Substitutions in a minibinder against CcmA

The target is the heme ABC transporter ATP-binding protein CcmA from Cellvibrionales.

Target sequence: MSTKRLATSKDKALQAEDLMFERNGCTIFSGVNFHLDEGELLLLQGINGCGKSTLLRILTSLMRPHQGFVSSYGVNIHTDRYKYLRNITFIGHQLALKSALSPLDNLCWAASSSKDRQYVFQAMDEMGLSAVSRLPCYRLSAGQLKRVALTRLFLSDAKLWLLDEPFAALDFSGVSIIEKLIERHLSQNGSVLMTSHQDLSLSNIRKIDMSIWCR

Starting 64-residue minibinder: MEISDELIKEGIRKLLKEEGESDVDSILKNEKGENMTLEDLMYYLIGNPEKFDKLMEIVYKELQ

Folding the sequences together gives this model.
């Protein structure tokens, strides 16, 4: 039996080809080429200002590169943008939380119908949020709000996760919980592309330093 | 064939109303009271195929 898929574009969760992006007339990165396989974790590294967050937003299709293209399973992500968006999970700088609503209300709206309110609450409990689950989000600390946003990973059915500094503002217990979620996702043949400065407990991490593309 | 950002935003408003949200306009605005961009709104929908399917049903009805 084979544990390795055929190496075709249809086996690539993501394929980036010759991406270039400019800000205020200045090239931020160029010549970006990489792929992400099914079941793979790719860690994007680089100094602040090299465009890690911008690249992740381009990979969501919500921002266009100035040159090049991105495909997912052999299809350009802009060909049917909303089909692509429905099949990814993105955790970025913006936490997508309405400050006047509780974490529980925010997360219940985001959850699929198969995940009822009790399921969502259990996910929050796993993230250490049970005591604040019904308080309005504006009462929560930045670290608590980060944990609320990351609870979406428990609720996600998407095979592709795009995570921008998911460990930032987390203590050791929070990092451990997210590492276990990532490990489970990978074991189910899910794919993860992420930025992080933290060492991971996981083995077989592919790393790319974006500084090779920065200008 | 291209679906405008404003058509998608209107589809999101209708989706929220169909799901019983009582203050749809407040949900669609940022903290400054400005209408959220499509990118901002997509952060709430990314990773939920059921909501995207419902959204696209609503949007395609508007195109008829």
């Amino acid at each position: 039996m084979s544990t390795k898929r055929l190496a075709t574009s249809k086996d690539k969760a993501l394929q980036a080809e010759d991406l270039m992006f400019e800000r205020n007339g200045c090239t931020i990165f160029s010549g970006v080429n990489f792929h992400l396989d099914e079941g793979e974790l790719l860690l994007l590294q680089g100094i602040n200002g090299c465009g890690k967050s911008t690249l992740l937003r381009i990979l969501t299709s919500l921002m266009r590169p100035h040159q090049g293209f991105v495909s997912s399973y052999g299809v350009n992500i802009h060909t049917d943008r909303y089909k692509y968006l429905r099949n990814i999970t993105f955790i970025g700088h913006q936490l997508a939380l309405k400050s006047a609503l509780s974490p529980l209300d925010n997360l219940c709206w985001a959850a699929s119908s198969s995940k009822d309110r009790q399921y969502v609450f259990q996910a929050m409990d796993e993230m250490g949020l049970s005591a604040v689950s019904r308080l309005p989000c504006y009462r929560l600390s930045a670290g608590q709000l980060k944990r609320v946003a990351l609870t979406r990973l428990f609720l996600s059915d998407a095979k592709l996760w795009l995570l921008d500094e998911p460990f930032a503002a987390l203590d050791f217990s929070g990092v451990s919980i997210i590492e276990k979620l990532i490990e489970r996702h990978l074991s189910q043949n899910g794919s993860v592309l992420m930025t992080s400065h933290q060492d991971l407990s996981l083995s077989n991490i592919r790393k790319i330093d974006m500084s090779i593309w920065c200008r | 064939m291209e679906i405008s950002d404003e058509l998608i935003k209107e589809g999101i408003r209708k989706l929220l109303k169909e799901e019983g949200e009582s203050d749809v306009d407040s949900i669609l605005k940022n903290e400054k009271g400005e209408n959220m961009t499509l990118e901002d709104l997509m952060y709430y929908l990314i990773g939920n195929p059921e909501k995207f399917d419902k959204l696209m049903e609503i949007v395609y009805k508007e195109l008829q």

All structures and binding outcomes described here are computed, and none is measured.

With I8L/L38E/D40A/E50I on the binder, predicted binding falls below that of the starting design. Originally, binder Glu50 in helix 4 rests against target Ser112 and hydrogen bonds to Ser113, while binder Ile8 packs against target Tyr82. Binder Leu38 and Asp40 only graze the target. The variant has no reliable pose, so the loss of Glu50's hydrogen-bonding group is only one possible cause.

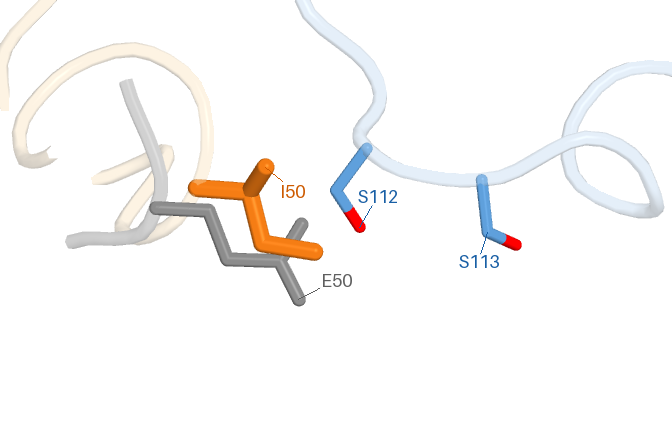
E50I beside target Ser112 and Ser113, with the old side chain in gray, the new one in orange and target residues in blue. Each close-up shows one of several predicted models, with close polar atoms joined by dashes; the discussion ignores those that don't recur across predictions.

The E31Y/G47Y/K51Y/F52S variant is expected to be far less able to bind than the starting design, and its placement is uncertain. Beforehand, binder Glu31 and Lys51 hydrogen bond to target Ser99 and Trp109, respectively, and binder Gly47 pairs backbone to backbone with target Ile88. Tyrosine may crowd this close loop contact, while serine would remove most of binder Phe52's packing against target Tyr82, Leu85 and Arg86.

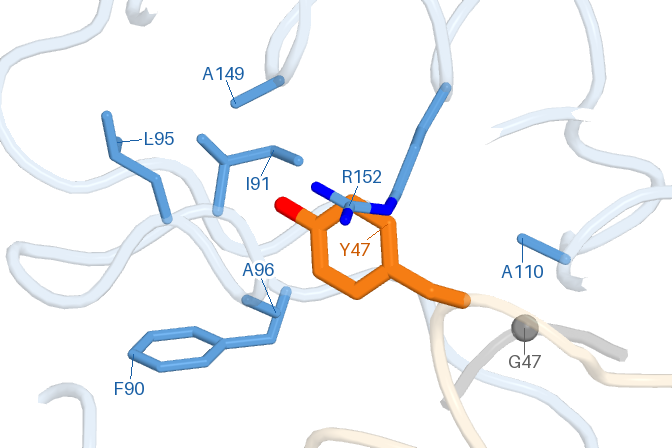
G47Y, laid onto the earlier design's pose, near target Phe90, Ala96, Ala110 and Arg152.

As a variant of the starting design, E39Q/Y43V/Y44M/F52Y is a weaker predicted binder. In the original helix 3, Glu39 forms a salt bridge with target Arg57, binder Tyr43 covers target Leu62, Phe90 and Gln94, and binder Tyr44 lies against target Ala96, Lys98 and Trp109. Losing that charge and both rings could matter, but no dependable structure emerges to test this.

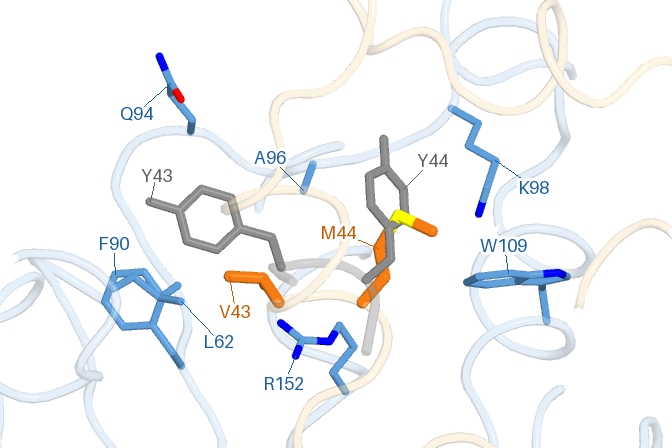
Y44M and Y43V with target Leu62, Phe90, Gln94, Ala96, Lys98 and Trp109.

Introducing S26D/D40N/P49I/E50Q into the starting binder lowers its predicted affinity. Binder Ser26 and Asp40 begin with marginal contacts, whereas in helix 4 Pro49 meets target Arg86 and binder Glu50 bonds to target Ser113. The new contacts cannot be established, leaving the decline unexplained.

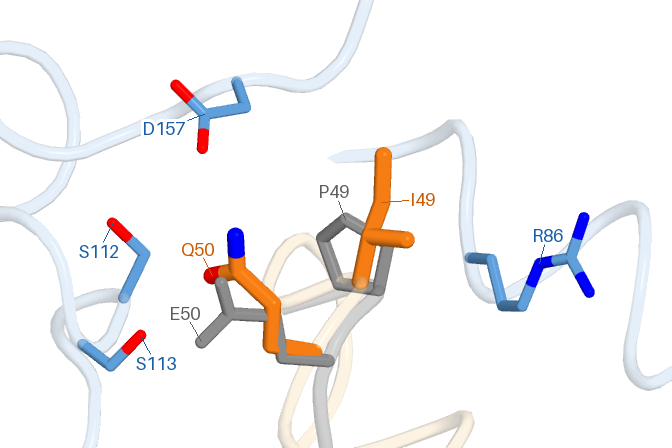
E50Q and P49I near target Arg86, Ser112, Ser113 and Asp157.

With I8V/M36S/Y44Q/F52I on the binder, modelled binding stays about level, and the starting design is retained. Binder Val8 still meets target Tyr82, and binder Ile52 keeps the packing against target Tyr82, Leu85 and Arg86, suggesting that this patch needs no aromatic partner. Binder position 36 makes no lasting contact, and Gln44 only brushes the target. Binder Glu31 loses its bond to target Ser99, perhaps offset by new contacts from binder Tyr43 and Ile46 to target Arg57 and Leu62, respectively.

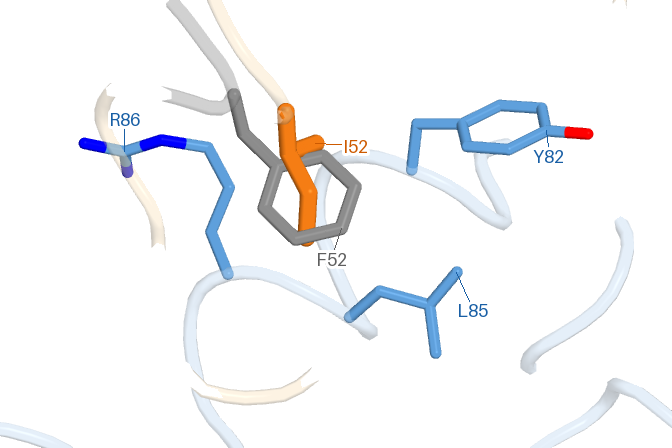
F52I beside target Tyr82, Leu85 and Arg86.

The K29D/F52E variant is predicted to leave the starting binder much less able to bind, with no trustworthy pose. Binder Lys29 bonds to target Lys98 through its loop backbone, which aspartate could in principle preserve. The likelier cost is a charge at binder position 52, against the nonpolar surfaces of target Tyr82 and Leu85, although neither substitution is tested alone.

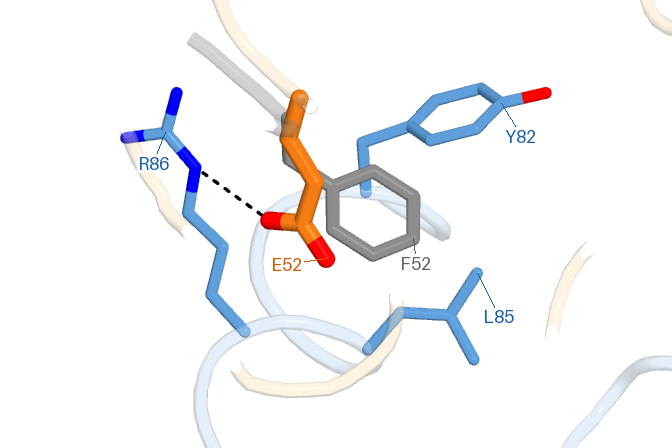
F52E beside target Tyr82, Leu85 and Arg86.

As a variant of the starting design, E31R/E39D is computed to be a weaker binder. Binder Arg31 touches target Ser99 without the former hydrogen bond. Binder Asp39 still packs against target Leu62 but loses the salt bridge to Arg57, plausibly because it is shorter than glutamate. Added packing of binder Tyr43 against target Ala96 apparently does not compensate.

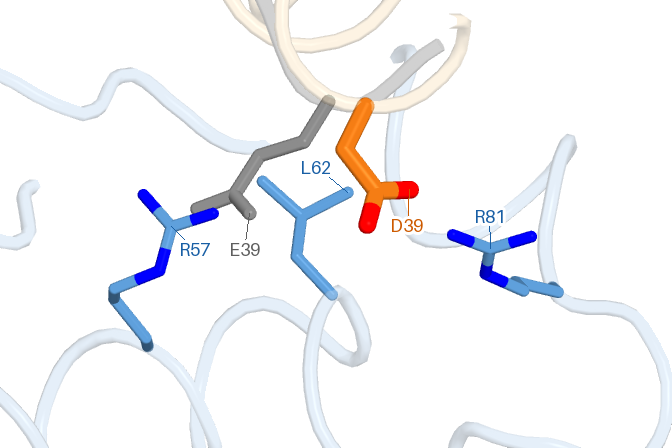
E39D near target Arg57, Leu62 and Arg81.

Introducing N48D/F52Y into the starting binder sharply lowers its expected affinity. Binder Asn48, in the loop before helix 4, originally hydrogen bonds to the backbone of target Ala110. Aspartate lacks asparagine's donor group, and tyrosine adds a hydroxyl where binder Phe52 meets a partly nonpolar patch. Either could be costly, but the bound arrangement is unresolved.

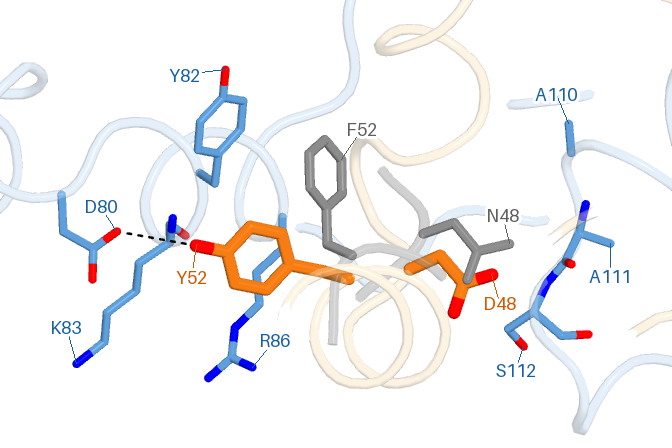
F52Y and N48D near target Tyr82, Arg86, Ala110 and Ser112.

With I27L/P49A on the binder, predicted binding rises far above that of the starting design. In helix 2, Ile27 only skims target Lys98, whereas binder Leu27 hydrogen bonds to it through the backbone. Binder Ala49 touches target Arg86 more lightly than proline does. The substitutions may let the backbone settle more favorably, though their contributions cannot be separated. Both are carried forward in the best design so far.

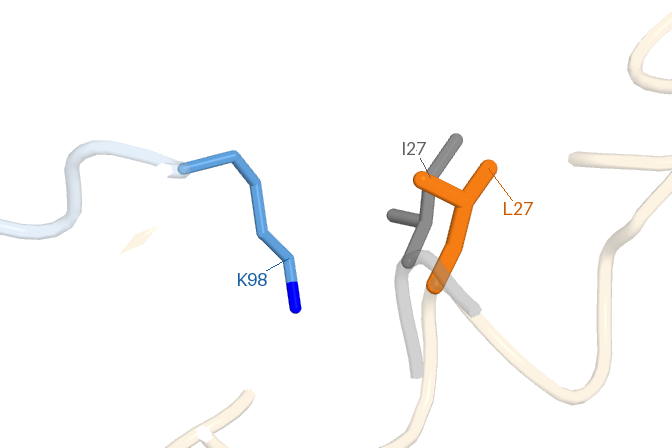
I27L beside target Lys98.

The L38V/M56V variant is expected to be far less able to bind than the best design so far. Binder position 38 in helix 3 loses its faint contact with target Tyr82, while binder Val56 in helix 4 packs against that ring as methionine does. These small differences do not explain the large drop. Valine's low helix propensity may contribute.

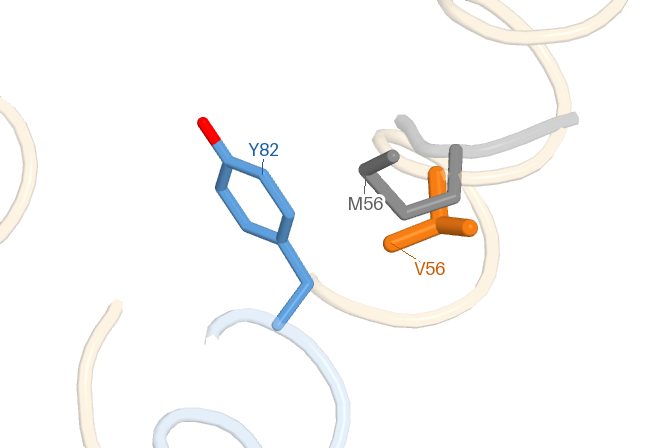
M56V beside target Tyr82.

As a variant of the best design so far, S26I/Y44M is a much weaker predicted binder. Binder position 26 shifts its glancing contact from target Lys98 to Ala100. Binder Met44 keeps contact with target Ala96 and Lys98 but exchanges Leu97 for Trp109. Binder Leu27 now rests against target Leu101 and loses its backbone bond to Lys98, which may account for part of the decline.

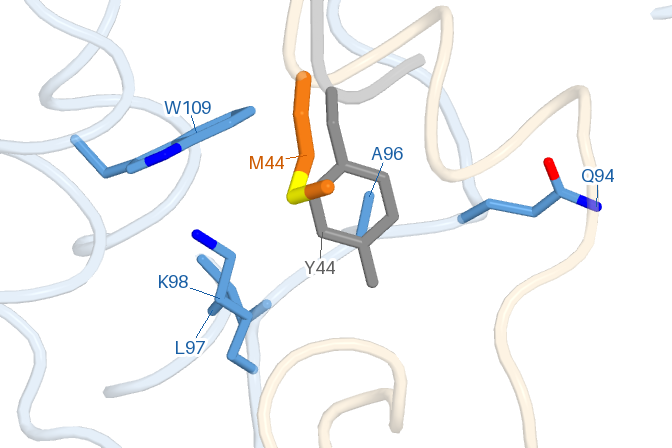
Y44M among target Gln94, Ala96, Leu97, Lys98 and Trp109.

Introducing Y44D/A49D into the best design so far lowers its modelled affinity. Binder Asp44 trades tyrosine's packing for salt bridges with target Lys98 and Arg152 and contact with Trp109 and Ala110, while binder Asp49 pairs with target Arg86. However, the binder shifts, and its Leu27, Lys29 and Glu31 lose their hydrogen bonds to target Lys98 and Ser99. The new charge pairs appear not to repay that loss.

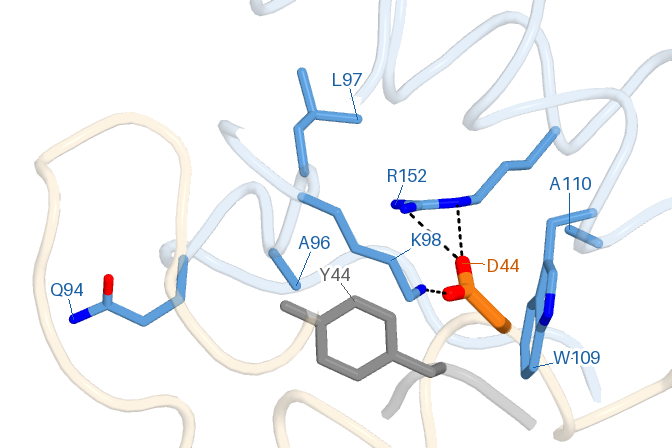
Y44D among target Ala96, Lys98, Trp109, Ala110 and Arg152.

With Y44W/G47D on the binder, computed binding drops far below that of the best design so far. Beforehand, binder Tyr44 lies along target Ala96 to Lys98, and the binder's Gly47 backbone bonds to those of target Leu85 and Ile88. No convincing pose results. As with the earlier tyrosine, a side chain at position 47 may obstruct this approach, though tryptophan's bulk could also interfere.

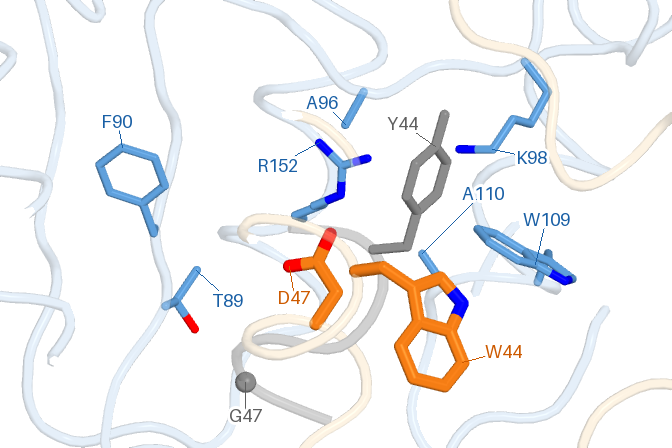
Y44W and G47D near target Thr89, Phe90, Ala96, Lys98 and Trp109.

The E31D/D53L variant is predicted to be much less able to bind than the best design so far, and it cannot be placed reliably. Leucine cannot reproduce the salt bridge from binder Asp53 in helix 4 to target Arg86. The shorter binder Asp31 might also lose the loop's bond to target Ser99.

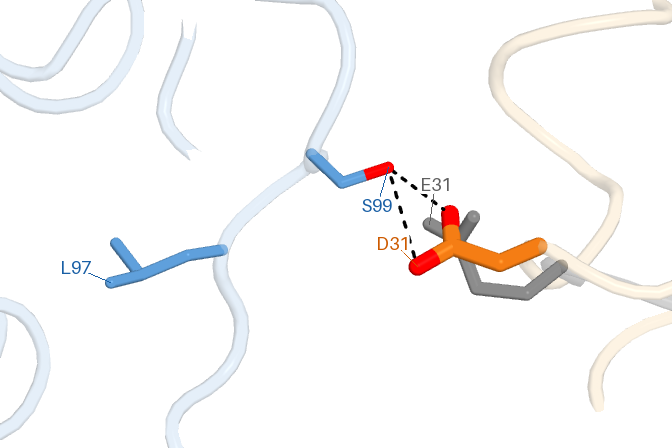
E31D near target Leu97 and Ser99.

As a variant of the best design so far, E31N/D40E/Y43I/F52I is a stronger predicted binder. Binder Asn31 keeps the bond to target Ser99 and adds bonds to the Leu97 and Ser99 backbone, consistent with an amide that both donates and accepts. Binder Glu40 turns a slight contact with target Gln94 into packing and a bond through its own backbone. Binder Ile43 retains only target Gln94 from tyrosine's contacts, while binder Ile52 preserves those of phenylalanine. Binder Ala49 and Asp53 gain packing against target Arg86, although binder Lys51 loses its bond to target Trp109. No substitution can be credited alone, and all four are carried forward.

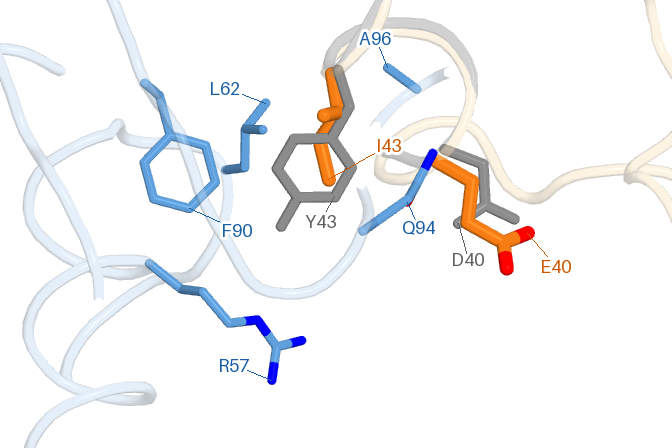
Y43I and D40E with target Arg57, Leu62, Phe90, Gln94 and Ala96.

Introducing L27V/E40S into this updated design greatly lowers its predicted affinity. Binder Val27 keeps the backbone bond to target Lys98, and binder Ser40 hydrogen bonds to target Gln94 but no longer packs against it. Target Trp109 gains contact with binder Tyr44 and loses its bond to binder Glu19. These losses may contribute, and the Lys98 bond alone appears insufficient.

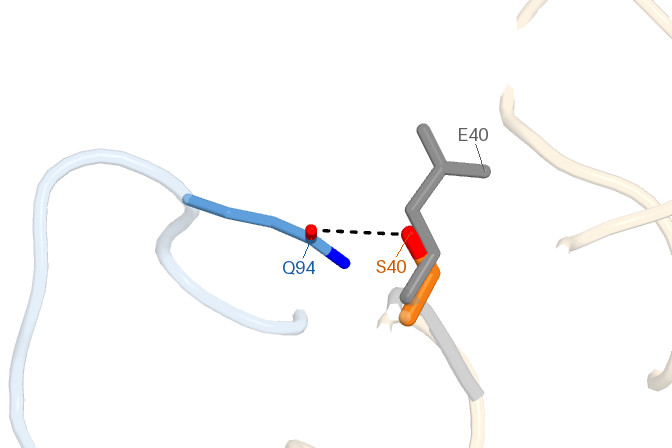
E40S beside target Gln94.

The best design overall carries I27L/E31N/D40E/Y43I/P49A/F52I. It has a confidently modelled interface and is predicted to bind far better than the starting design.

Final sequence: MEISDELIKEGIRKLLKEEGESDVDSLLKNNKGENMTLEELMIYLIGNAEKIDKLMEIVYKELQ

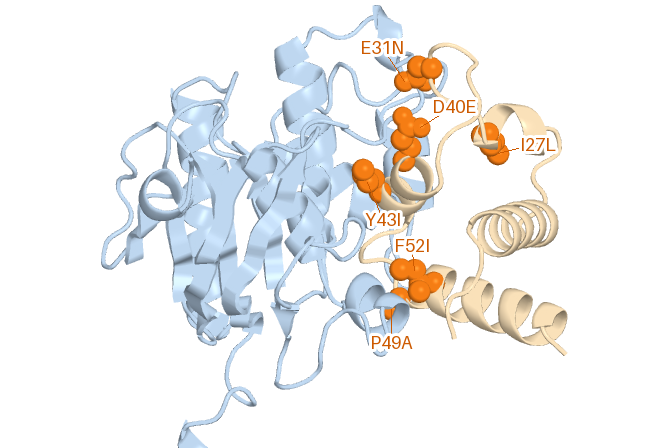
The final complex, with the target in pale blue, the binder in pale orange and side chains that differ from the start as orange spheres.

The predictions favor a binder that covers target Leu62, Tyr82, Leu85 and Phe90 with nonpolar side chains, here Ile8, Met42, Ile46, Ile52 and Met56, and meets target Trp109 with binder Leu16, Leu45 and a hydrogen bond from Glu19. Along target Gln94 to Ser99, they favor the binder combination of Leu27, an amide at 31, glutamate at 40, isoleucine at 43 and tyrosine at 44. Acidic binder Glu39 and Asp53 pair with target Arg57 and Arg86, respectively. Binder Gly47, Asn48 and Glu50 bond to the target backbone, alongside a small alanine at 49.

Changes to avoid in the binder include a large or charged side chain at 47, polar groups at 52, replacement of the acids at 39, 50 and 53, valine at 27, 38 or 56, and new salt bridges that come at the expense of the bonds to target Lys98 and Ser99. Because every variant combines substitutions, these positional preferences remain inferences from predicted binding.